Target, a type 1 glutamine amidotransferase from Archaea: MKLLAIENAKGEHLGYFETLAEARGIEVKYRRLWKGDNIEGAMRYDLAVILGGPMSVNEEEKFPYLAEEKSFIKRTIGADKPLLGICLGSQLIASALGAEVYPSKGKGRELGWYPLRLTEEGKKDIALSEFPESFDVFQWHGETFDLPENAILLASSELYKNQAFRIGKSYALQFHFEVTWDMILDWSKGAPEIRDMITRIKDEKLEELNSKAEIFFDRWLEIAGI

Starting nanobody (VHH), numbered sequentially along its chain: EVQLVESGGGLVQPGGSLRLSCAASGYTFSIVYTGWYRQAPGKGREFVAAIMPNGDTGYADSVKGRFTISRDNSKNTVYLQMNSLRAEDTAVYYCAALDFDTLKVDYWGQGTQVTVSS

Predicted complex (target, then binder):
């Protein structure tokens, strides 16, 4: 059993999901596009995760591998293969399926801990149905997406209606289920006031998120037939 | 235009209580980092308390257990309940908020004076 991690930026890796995969005997392989890796042969993997990054899905001229990722996404979803997109990865899935991705105007960024609210479909979704209707997630984004045609909207935040969707065996999550403490500290170093606030919050927020991430990961493996 | 307006300051005896309010226009507190800072005469501005969008709070060590920050989203207002006040708490208290473009606390109110004296 092999999981492909498509890494768009240094420091935006699988995080806690790598720990979960390894504990379950799943071999993790990285393609680090920021280092010049390509995604040739990516369809041979049993699972794929597309990770975050600072670029926009609309920057294909500057980052040509974004177009290759969108092509891979279309083929993977078209073949009903399991795919997970996180943050930028979720936006790439939305974009590959024909939805608009755009910066928030007047709404601002979500940076830090935010409540997420499940939709009626999210409450019924096998990967999310064990969760409370509202729970805290870690956010680090300033762009959002429209819902692709035939996608099932699973979750919203106050600022952004479209926070998570499912299509077939594939999930797109704007928020960060995978995050570790070290990643939070690294990502927030350029925003010292936010970092200061995050470090004053007790660690149970991350423990609570990690517990939900584990449930989500196991249910996604079930959906994938693993 | 973003405007933050503080109120509720005044003169109080040691051990007393005050409640500060900060009302916003052109800015929505429920979706962004918001906090209280203070500046004593001849000193720099220092962090007091903050509230995150999810409702989590953080405090400076000097005020933990005595001060409570809260938010009323329906009124777009942030509060600072100050109990067990000490002479050292005497300062101008400022409401402040994060600017999403700079990722710095760049929006500031005019300040409200708190004086703790016999």
């Amino acid at each position: 059993m092999k999981l492909l991690a498509i890494e768009n930026a240094k420091g935006e890796h699988l995080g806690y999901f790598e720990t979960l995969a390894e504990a379950r005997g799943i071999e993790v392989k990285y393609r680090r596009l920021w280092k010049g890796d390509n995604i040739e042969g990516a369809m041979r993997y049993d699972l794929a995760v597309i990770l975050g990054g600072p670029m926009s899905v609309n920057e294909e001229e500057k980052f040509p591998y974004l177009a290759e990722e969108k092509s891979f996404i279309k083929r993977t979803i078209g073949a009903d293969k399991p795919l997970l997109g996180i943050c930028l990865g979720s936006q790439l899935i939305a974009s590959a399926l024909g939805a608009e991705v755009y910066p928030s105007k007047g709404k601002g960024r979500e940076l830090g801990w935010y409540p997420l609210r499940l939709t009626e479909e999210g409450k019924k979704d096998i990967a999310l149905s064990e969760f409370p209707e509202s729970f805290d997630v870690f956010q680090w984004h300033g762009e959002t997406f429209d819902l692709p045609e035939n996608a099932i909207l699973l979750a919203s935040s106050e600022l952004y209606k479209n926070q998570a969707f499912r299509i077939g065996k594939s999930y797109a999550l704007q928020f960060h289920f995978e995050v570790t403490w070290d990643m939070i500290l690294d990502w927030s170093k350029g925003a010292p006031e936010i970092r200061d606030m995050i470090t004053r919050i007790k660690d149970e927020k991350l423990e609570e998120l990690n517990s939900k991430a584990e449930i989500f990961f196991d249910r996604w493996l079930e959906i994938a037939g693993i | 235009e973003v405007q933050l307006v503080e109120s509720g300051g005044g003169l109080v005896q040691p051990g007393g209580s005050l409640r500060l309010s900060c009302a916003a226009s052109g800015y929505t507190f429920s979706i962004v980092y918001t906090g209280w800072y203070r500046q004593a005469p001849g000193k720099g501005r220092e962090f007091v308390a903050a509230i995150m969008p999810n409702g989590d709070t953080g405090y400076a060590d000097s005020v933990k257990g005595r001060f409570t920050i809260s938010r009323d989203n329906s009124k777009n207002t942030v509060y600072l309940q100050m109990n067990s006040l000490r002479a050292e708490d005497t300062a101008v208290y400022y409401c402040a908020a994060l600017d999403f473009d700079t990722l710095k606390v760049d929006y500031w109110g005019q300040g409200t004076q708190v004086t703790v004296s016999s």

Every structure and outcome here is a computed prediction, not a laboratory measurement.

## Trial 1: S30N + F100I

With S30N + F100I, predicted affinity increases sharply. The starting nanobody has no reliable placement on the target, whereas this variant settles into one. In CDR3, I100 lies against target G108, R109 and L111, and its backbone hydrogen-bonds to R109. In CDR1, N30 only grazes target K107 and G108. A branched aliphatic side chain plausibly suits this loop, though the edits' effects cannot be separated. The variant becomes the working design.

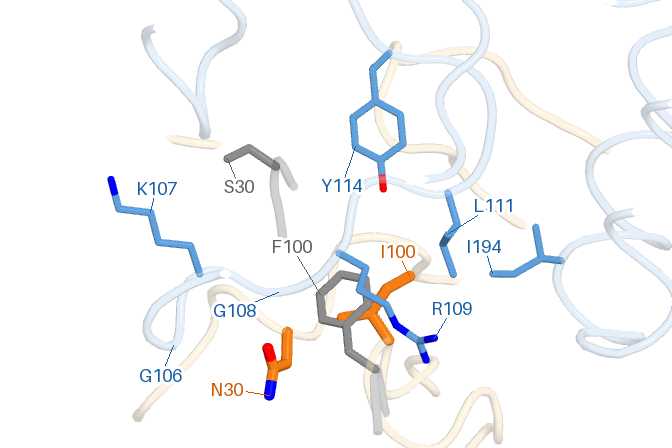
F100I and S30N near target G108, R109 and L111, with old side chains gray, new ones orange and target residues blue. Throughout, dashed lines are the polar contacts of just the one model drawn; the discussion ignores those that don't recur across predictions.

## Trial 2: Y33H + L103Q

Y33H + L103Q ranks far worse than the working design and has no dependable pose. Y33 in CDR1 normally hydrogen-bonds to the backbone of target L111 and rests on I194 and M197, while L103 in CDR3 meets target R109 and A191. Histidine is shorter than tyrosine and glutamine more polar than leucine, so both may weaken this packing.

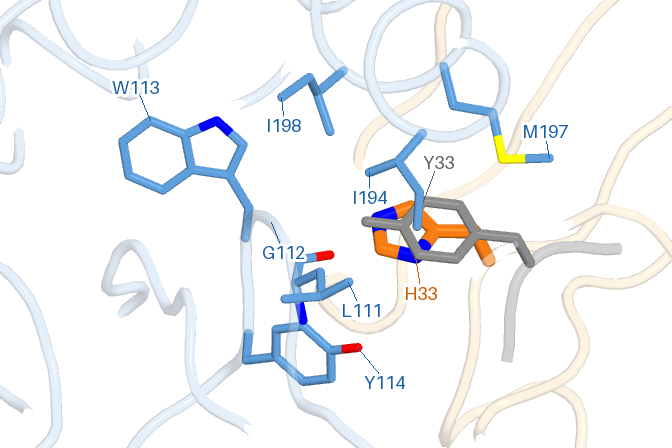
Y33H beside target L111, I194 and M197.

## Trial 3: D56Y + Y59E

The calculation strongly disfavors D56Y + Y59E and can no longer place the binder reliably. In the working design's CDR2, D56 forms a salt bridge with target K205 and touches I201, despite the nearby negative charge of target D136. Tyrosine cannot supply that salt bridge. Binder Y59 bonds to target R200 through its backbone, so the cost of changing its side chain is less clear.

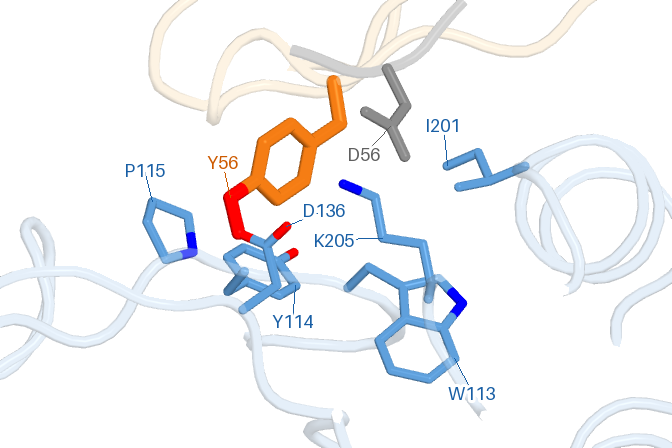
D56Y with target D136, I201 and K205.

## Trial 4: I100Y + D101G

I100Y + D101G is predicted to bind far worse, with no convincing pose. Both original CDR3 residues hydrogen-bond to target R109 through their backbones. Tyrosine may crowd the target loop, and glycine may loosen the backbone that presents those bonds.

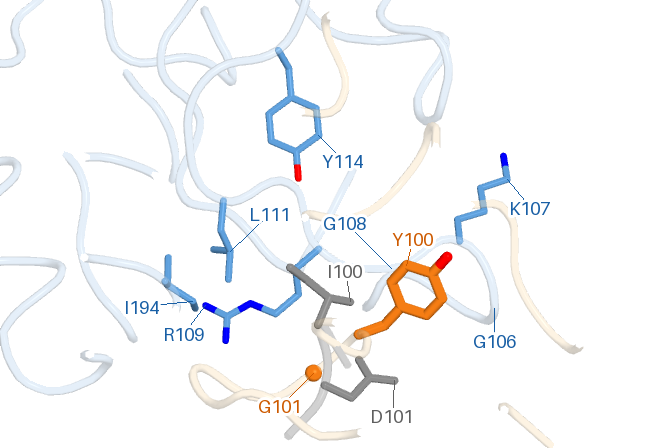
I100Y and D101G by target G108, R109 and L111.

## Trial 5: N54S + V105F

N54S + V105F ranks better, and both edits join the working design. In CDR2, S54 keeps the backbone-to-backbone hydrogen bond and packing with target W113, but gives up asparagine's contacts with target Y114 and D136. In CDR3, valine touches only target E193, whereas F105 also reaches M197, whose sulfur-containing side chain is a good partner for an aromatic ring. Binder D56 also gains packing against target K205. The added contacts may outweigh those lost.

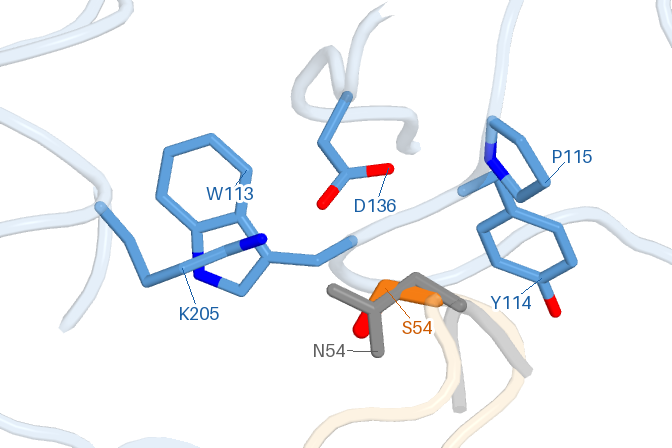
N54S near target W113, Y114 and D136.

## Trial 6: S54N + I100W

S54N + I100W brings a large decrease in predicted affinity. N54 regains its hydrogen bond to target D136 but loses the backbone pairing with W113. W100 still bonds to target R109, yet packs only against G108, suggesting that the bulky ring fits poorly. Binder L103 picks up target L111, but binder D101 loses its bond to R109 and binder D56 its packing against K205.

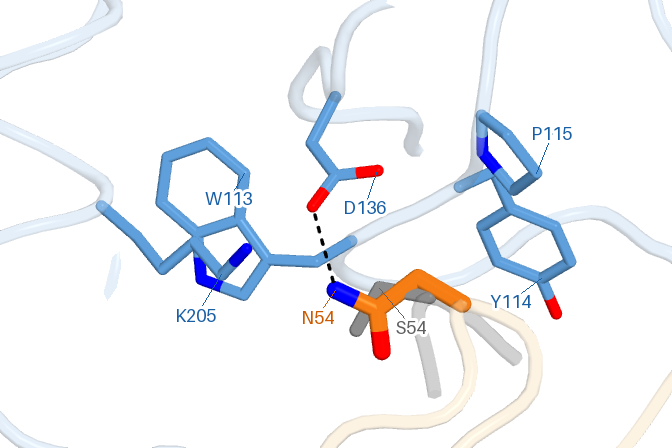
S54N with target W113, D136 and K205.

## Trial 7: Y27H + S54R

Y27H + S54R is heavily disfavored by the calculation, and the binder's position becomes uncertain. Y27 in CDR1 has no consistent target contact, while S54 sits directly against target W113. A long, charged arginine might disrupt that close backbone pairing, although an indirect effect of Y27H remains possible.

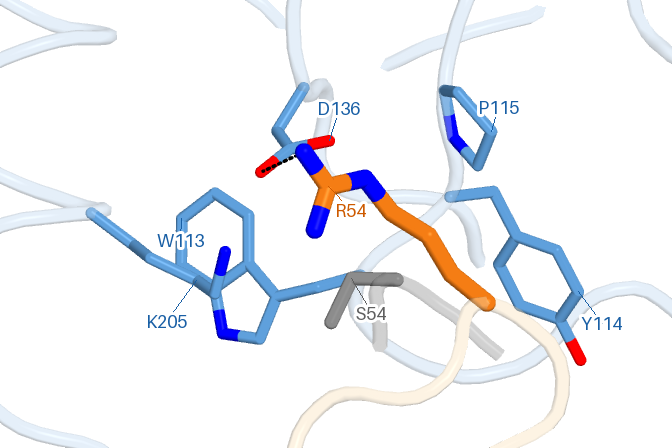
S54R beside target W113, P115 and D136.

## Trial 8: N30S + S54G

N30S + S54G ranks worse. Neither side chain at binder position 30 engages the target steadily here. G54 merely brushes target W113 and P115, without serine's backbone hydrogen bond, perhaps because glycine makes CDR2 too flexible. A new bond from the backbone of binder F105 to target E193 does not make up the difference.

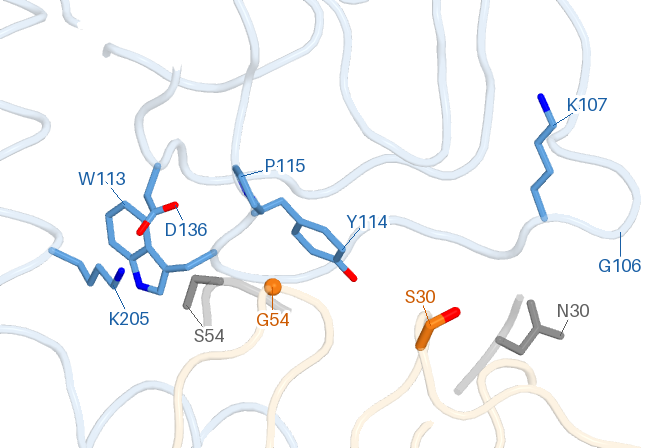
S54G and N30S with target K107, W113 and P115.

## Trial 9: I31T + M52V

Predicted affinity increases with I31T + M52V, and both edits are carried forward. In CDR1, I31 has no steady partner, whereas T31 lies against target E158, where a small polar side chain plausibly suits the acidic surroundings. In CDR2, V52 keeps methionine's contact with target I201 but no longer reaches M197.

Elsewhere, binder S54 now touches target D136, while target E193 gains packing from binder K104 and a hydrogen bond from the F105 backbone. These scattered gains suggest that the nanobody seats a little differently.

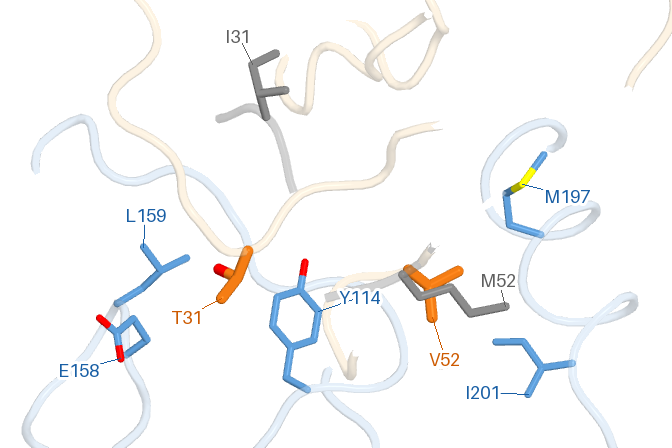
I31T and M52V near target E158, M197 and I201, with the old binder overlaid on the new pose.

## Trial 10: V52Y + D56V

V52Y + D56V ranks far below the updated working design and yields no reliable pose. Both original residues contact target I201. Tyrosine may be too broad for a site that accepts valine or flexible methionine, and D56V removes the charge that pairs with target K205.

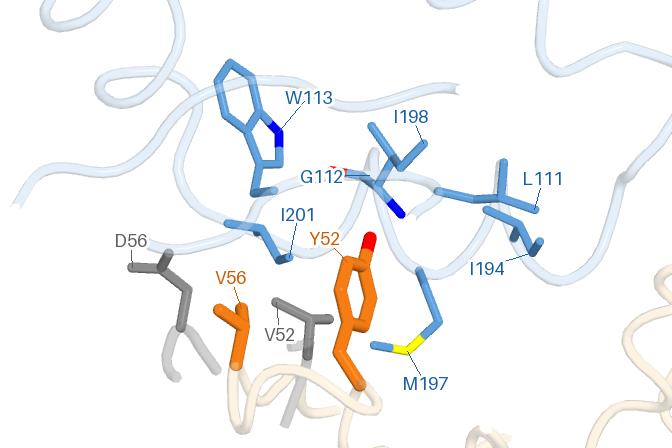
V52Y and D56V by target W113, M197 and I201.

## Trial 11: P53V + D101T

P53V + D101T is predicted to bind worse. V53 in CDR2 meets target Y114 as proline does, and T101 keeps the backbone bond to target R109, so the local contacts do not explain the result. A hydrogen bond that the working design now makes between its N30 and target E158 is lost, possibly through a shift in loop shape.

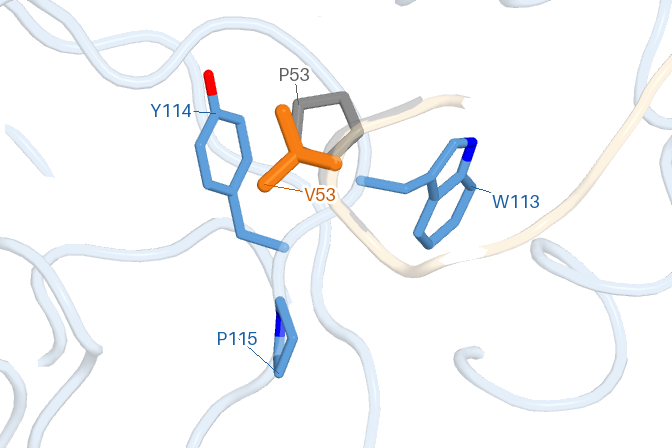
P53V beside target W113, Y114 and P115.

## Trial 12: D101Y + F105L

Predicted affinity decreases steeply with D101Y + F105L, and no clear pose emerges. The edits affect two CDR3 footholds: D101 at target R109, and F105 at target E193 and M197. Tyrosine may be hard to accommodate beside the target loop, and leucine offers the helix less surface than phenylalanine.

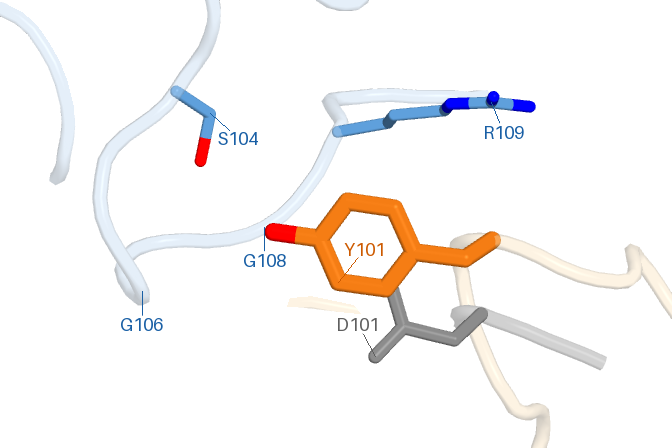
D101Y near target G108 and R109.

## Trial 13: G58E + Y59H

The calculation disfavors G58E + Y59H. In CDR2, E58 packs against target R200, which glycine only skims, but forms no salt bridge; H59 loses tyrosine's faint contact with the same arginine. Elsewhere, binder N30, F47 and L103 lose contacts with target E158, M197 and R109, respectively. The local gain appears to come at the expense of the wider fit.

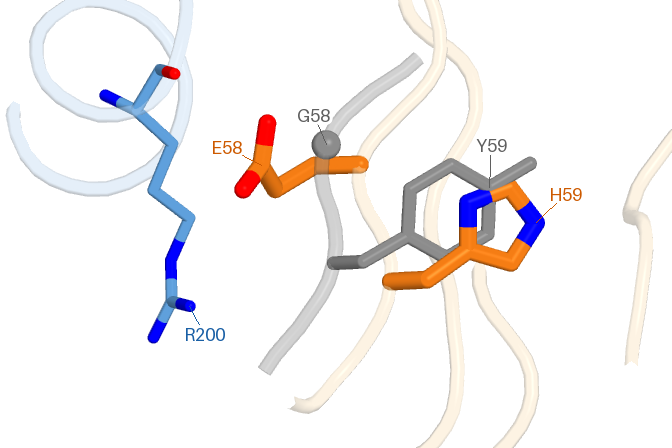
G58E and Y59H with target R200.

## Trial 14: Y33N + D56L

Y33N + D56L ranks much worse, leaving the binder without a trustworthy placement. Asparagine probably cannot span from the backbone of target L111 to I194 and M197 as Y33 does. Leucine at binder position 56 removes the like charge near target D136, but also forfeits the salt bridge to K205.

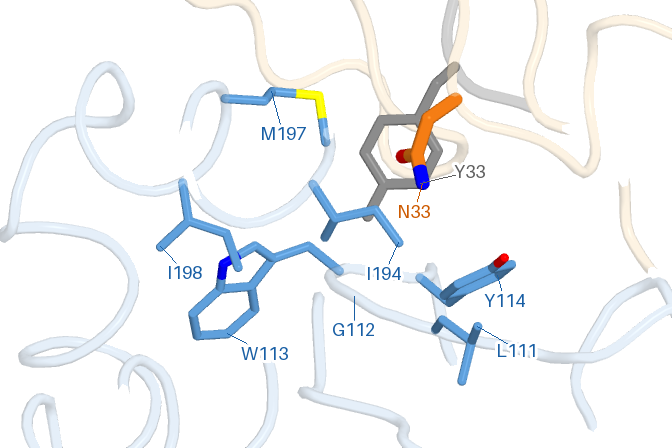
Y33N among target L111, I194 and M197.

## Trial 15: T31I + F105V

T31I + F105V, which restores two starting residues, is predicted to bind far worse. I31 loses the contact with target E158. V105 still touches target E193 but loses both the backbone bond to it and the reach to M197. Binder F47, S54 and I100 also part from target M197, D136 and G108, respectively, suggesting that one or both edited positions help seat the whole interface.

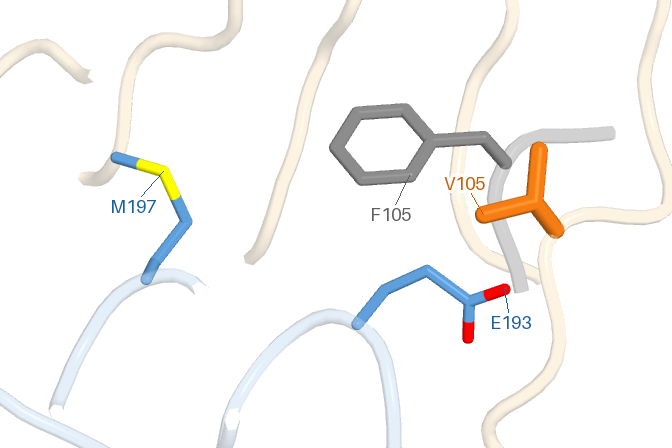
F105V beside target E193 and M197.

## Trial 16: Y33T + P53R

Y33T + P53R is strongly disfavored by the calculation, which finds no dependable pose. Threonine has a hydroxyl but lacks tyrosine's reach and its ring for packing against target I194 and M197. Arginine puts a long, charged chain where compact proline meets target Y114. Either change could unsettle the interface.

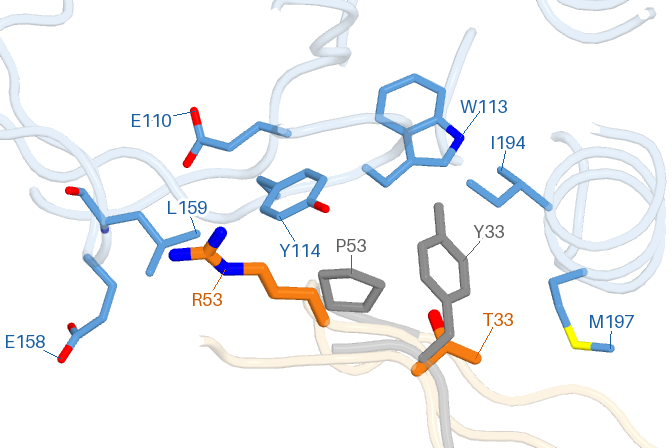
Y33T and P53R near target Y114, I194 and M197, with the variant overlaid on the earlier design's pose.

## Trial 17: Y33F + S54N

Y33F + S54N ranks far worse. F33 preserves the packing against target I194 and M197 but, lacking a hydroxyl, loses the hydrogen bond to the L111 backbone. N54 keeps its pairing with target W113 and adds contact with Y114 and a hydrogen bond to D136. Binder T31 trades packing against target E158 for a backbone bond to Y114. The missing hydroxyl is a plausible cause, though S54N may share responsibility.

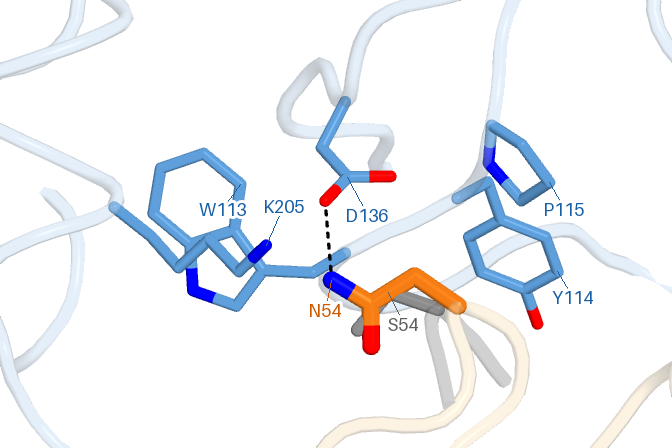
S54N beside target W113, Y114 and D136.

## What the target wants

The best design overall comes from trial 9 and carries S30N + I31T + M52V + N54S + F100I + V105F: EVQLVESGGGLVQPGGSLRLSCAASGYTFNTVYTGWYRQAPGKGREFVAAIVPSGDTGYADSVKGRFTISRDNSKNTVYLQMNSLRAEDTAVYYCAALDIDTLKFDYWGQGTQVTVSS

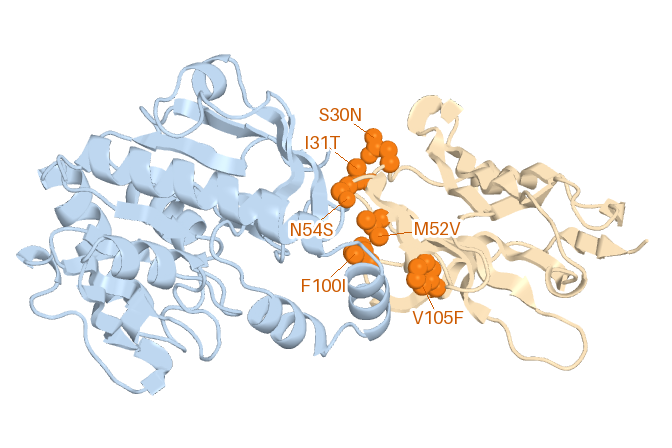
The final complex, with the target pale blue, the binder pale orange and side chains that differ from the start as orange spheres.

Because every trial pairs two edits, preferences at single positions are inferences. The predictions favor hydrophobic packing around target I194, M197 and I201, supplied by binder Y33, a compact V52 and an aromatic F105, with support from framework F47, A50 in CDR2 and L98 in CDR3. Tyrosine at 33 also provides a hydroxyl for the backbone of target L111. At target R109, they favor aliphatic binder I100 and L103, with backbone bonds from I100 and D101.

Around this core, the predictions favor modestly sized binder side chains: polar N30 and T31 at target E158, rigid P53 at Y114, S54 paired with the W113 backbone, and acidic D56 opposite K205. They disfavor variants that replace binder Y33 or D56, shrink F105, put large rings at 52, 100 or 101, place arginine at 53 or 54, or introduce glycine at 54 or 101, where the backbone holds the target.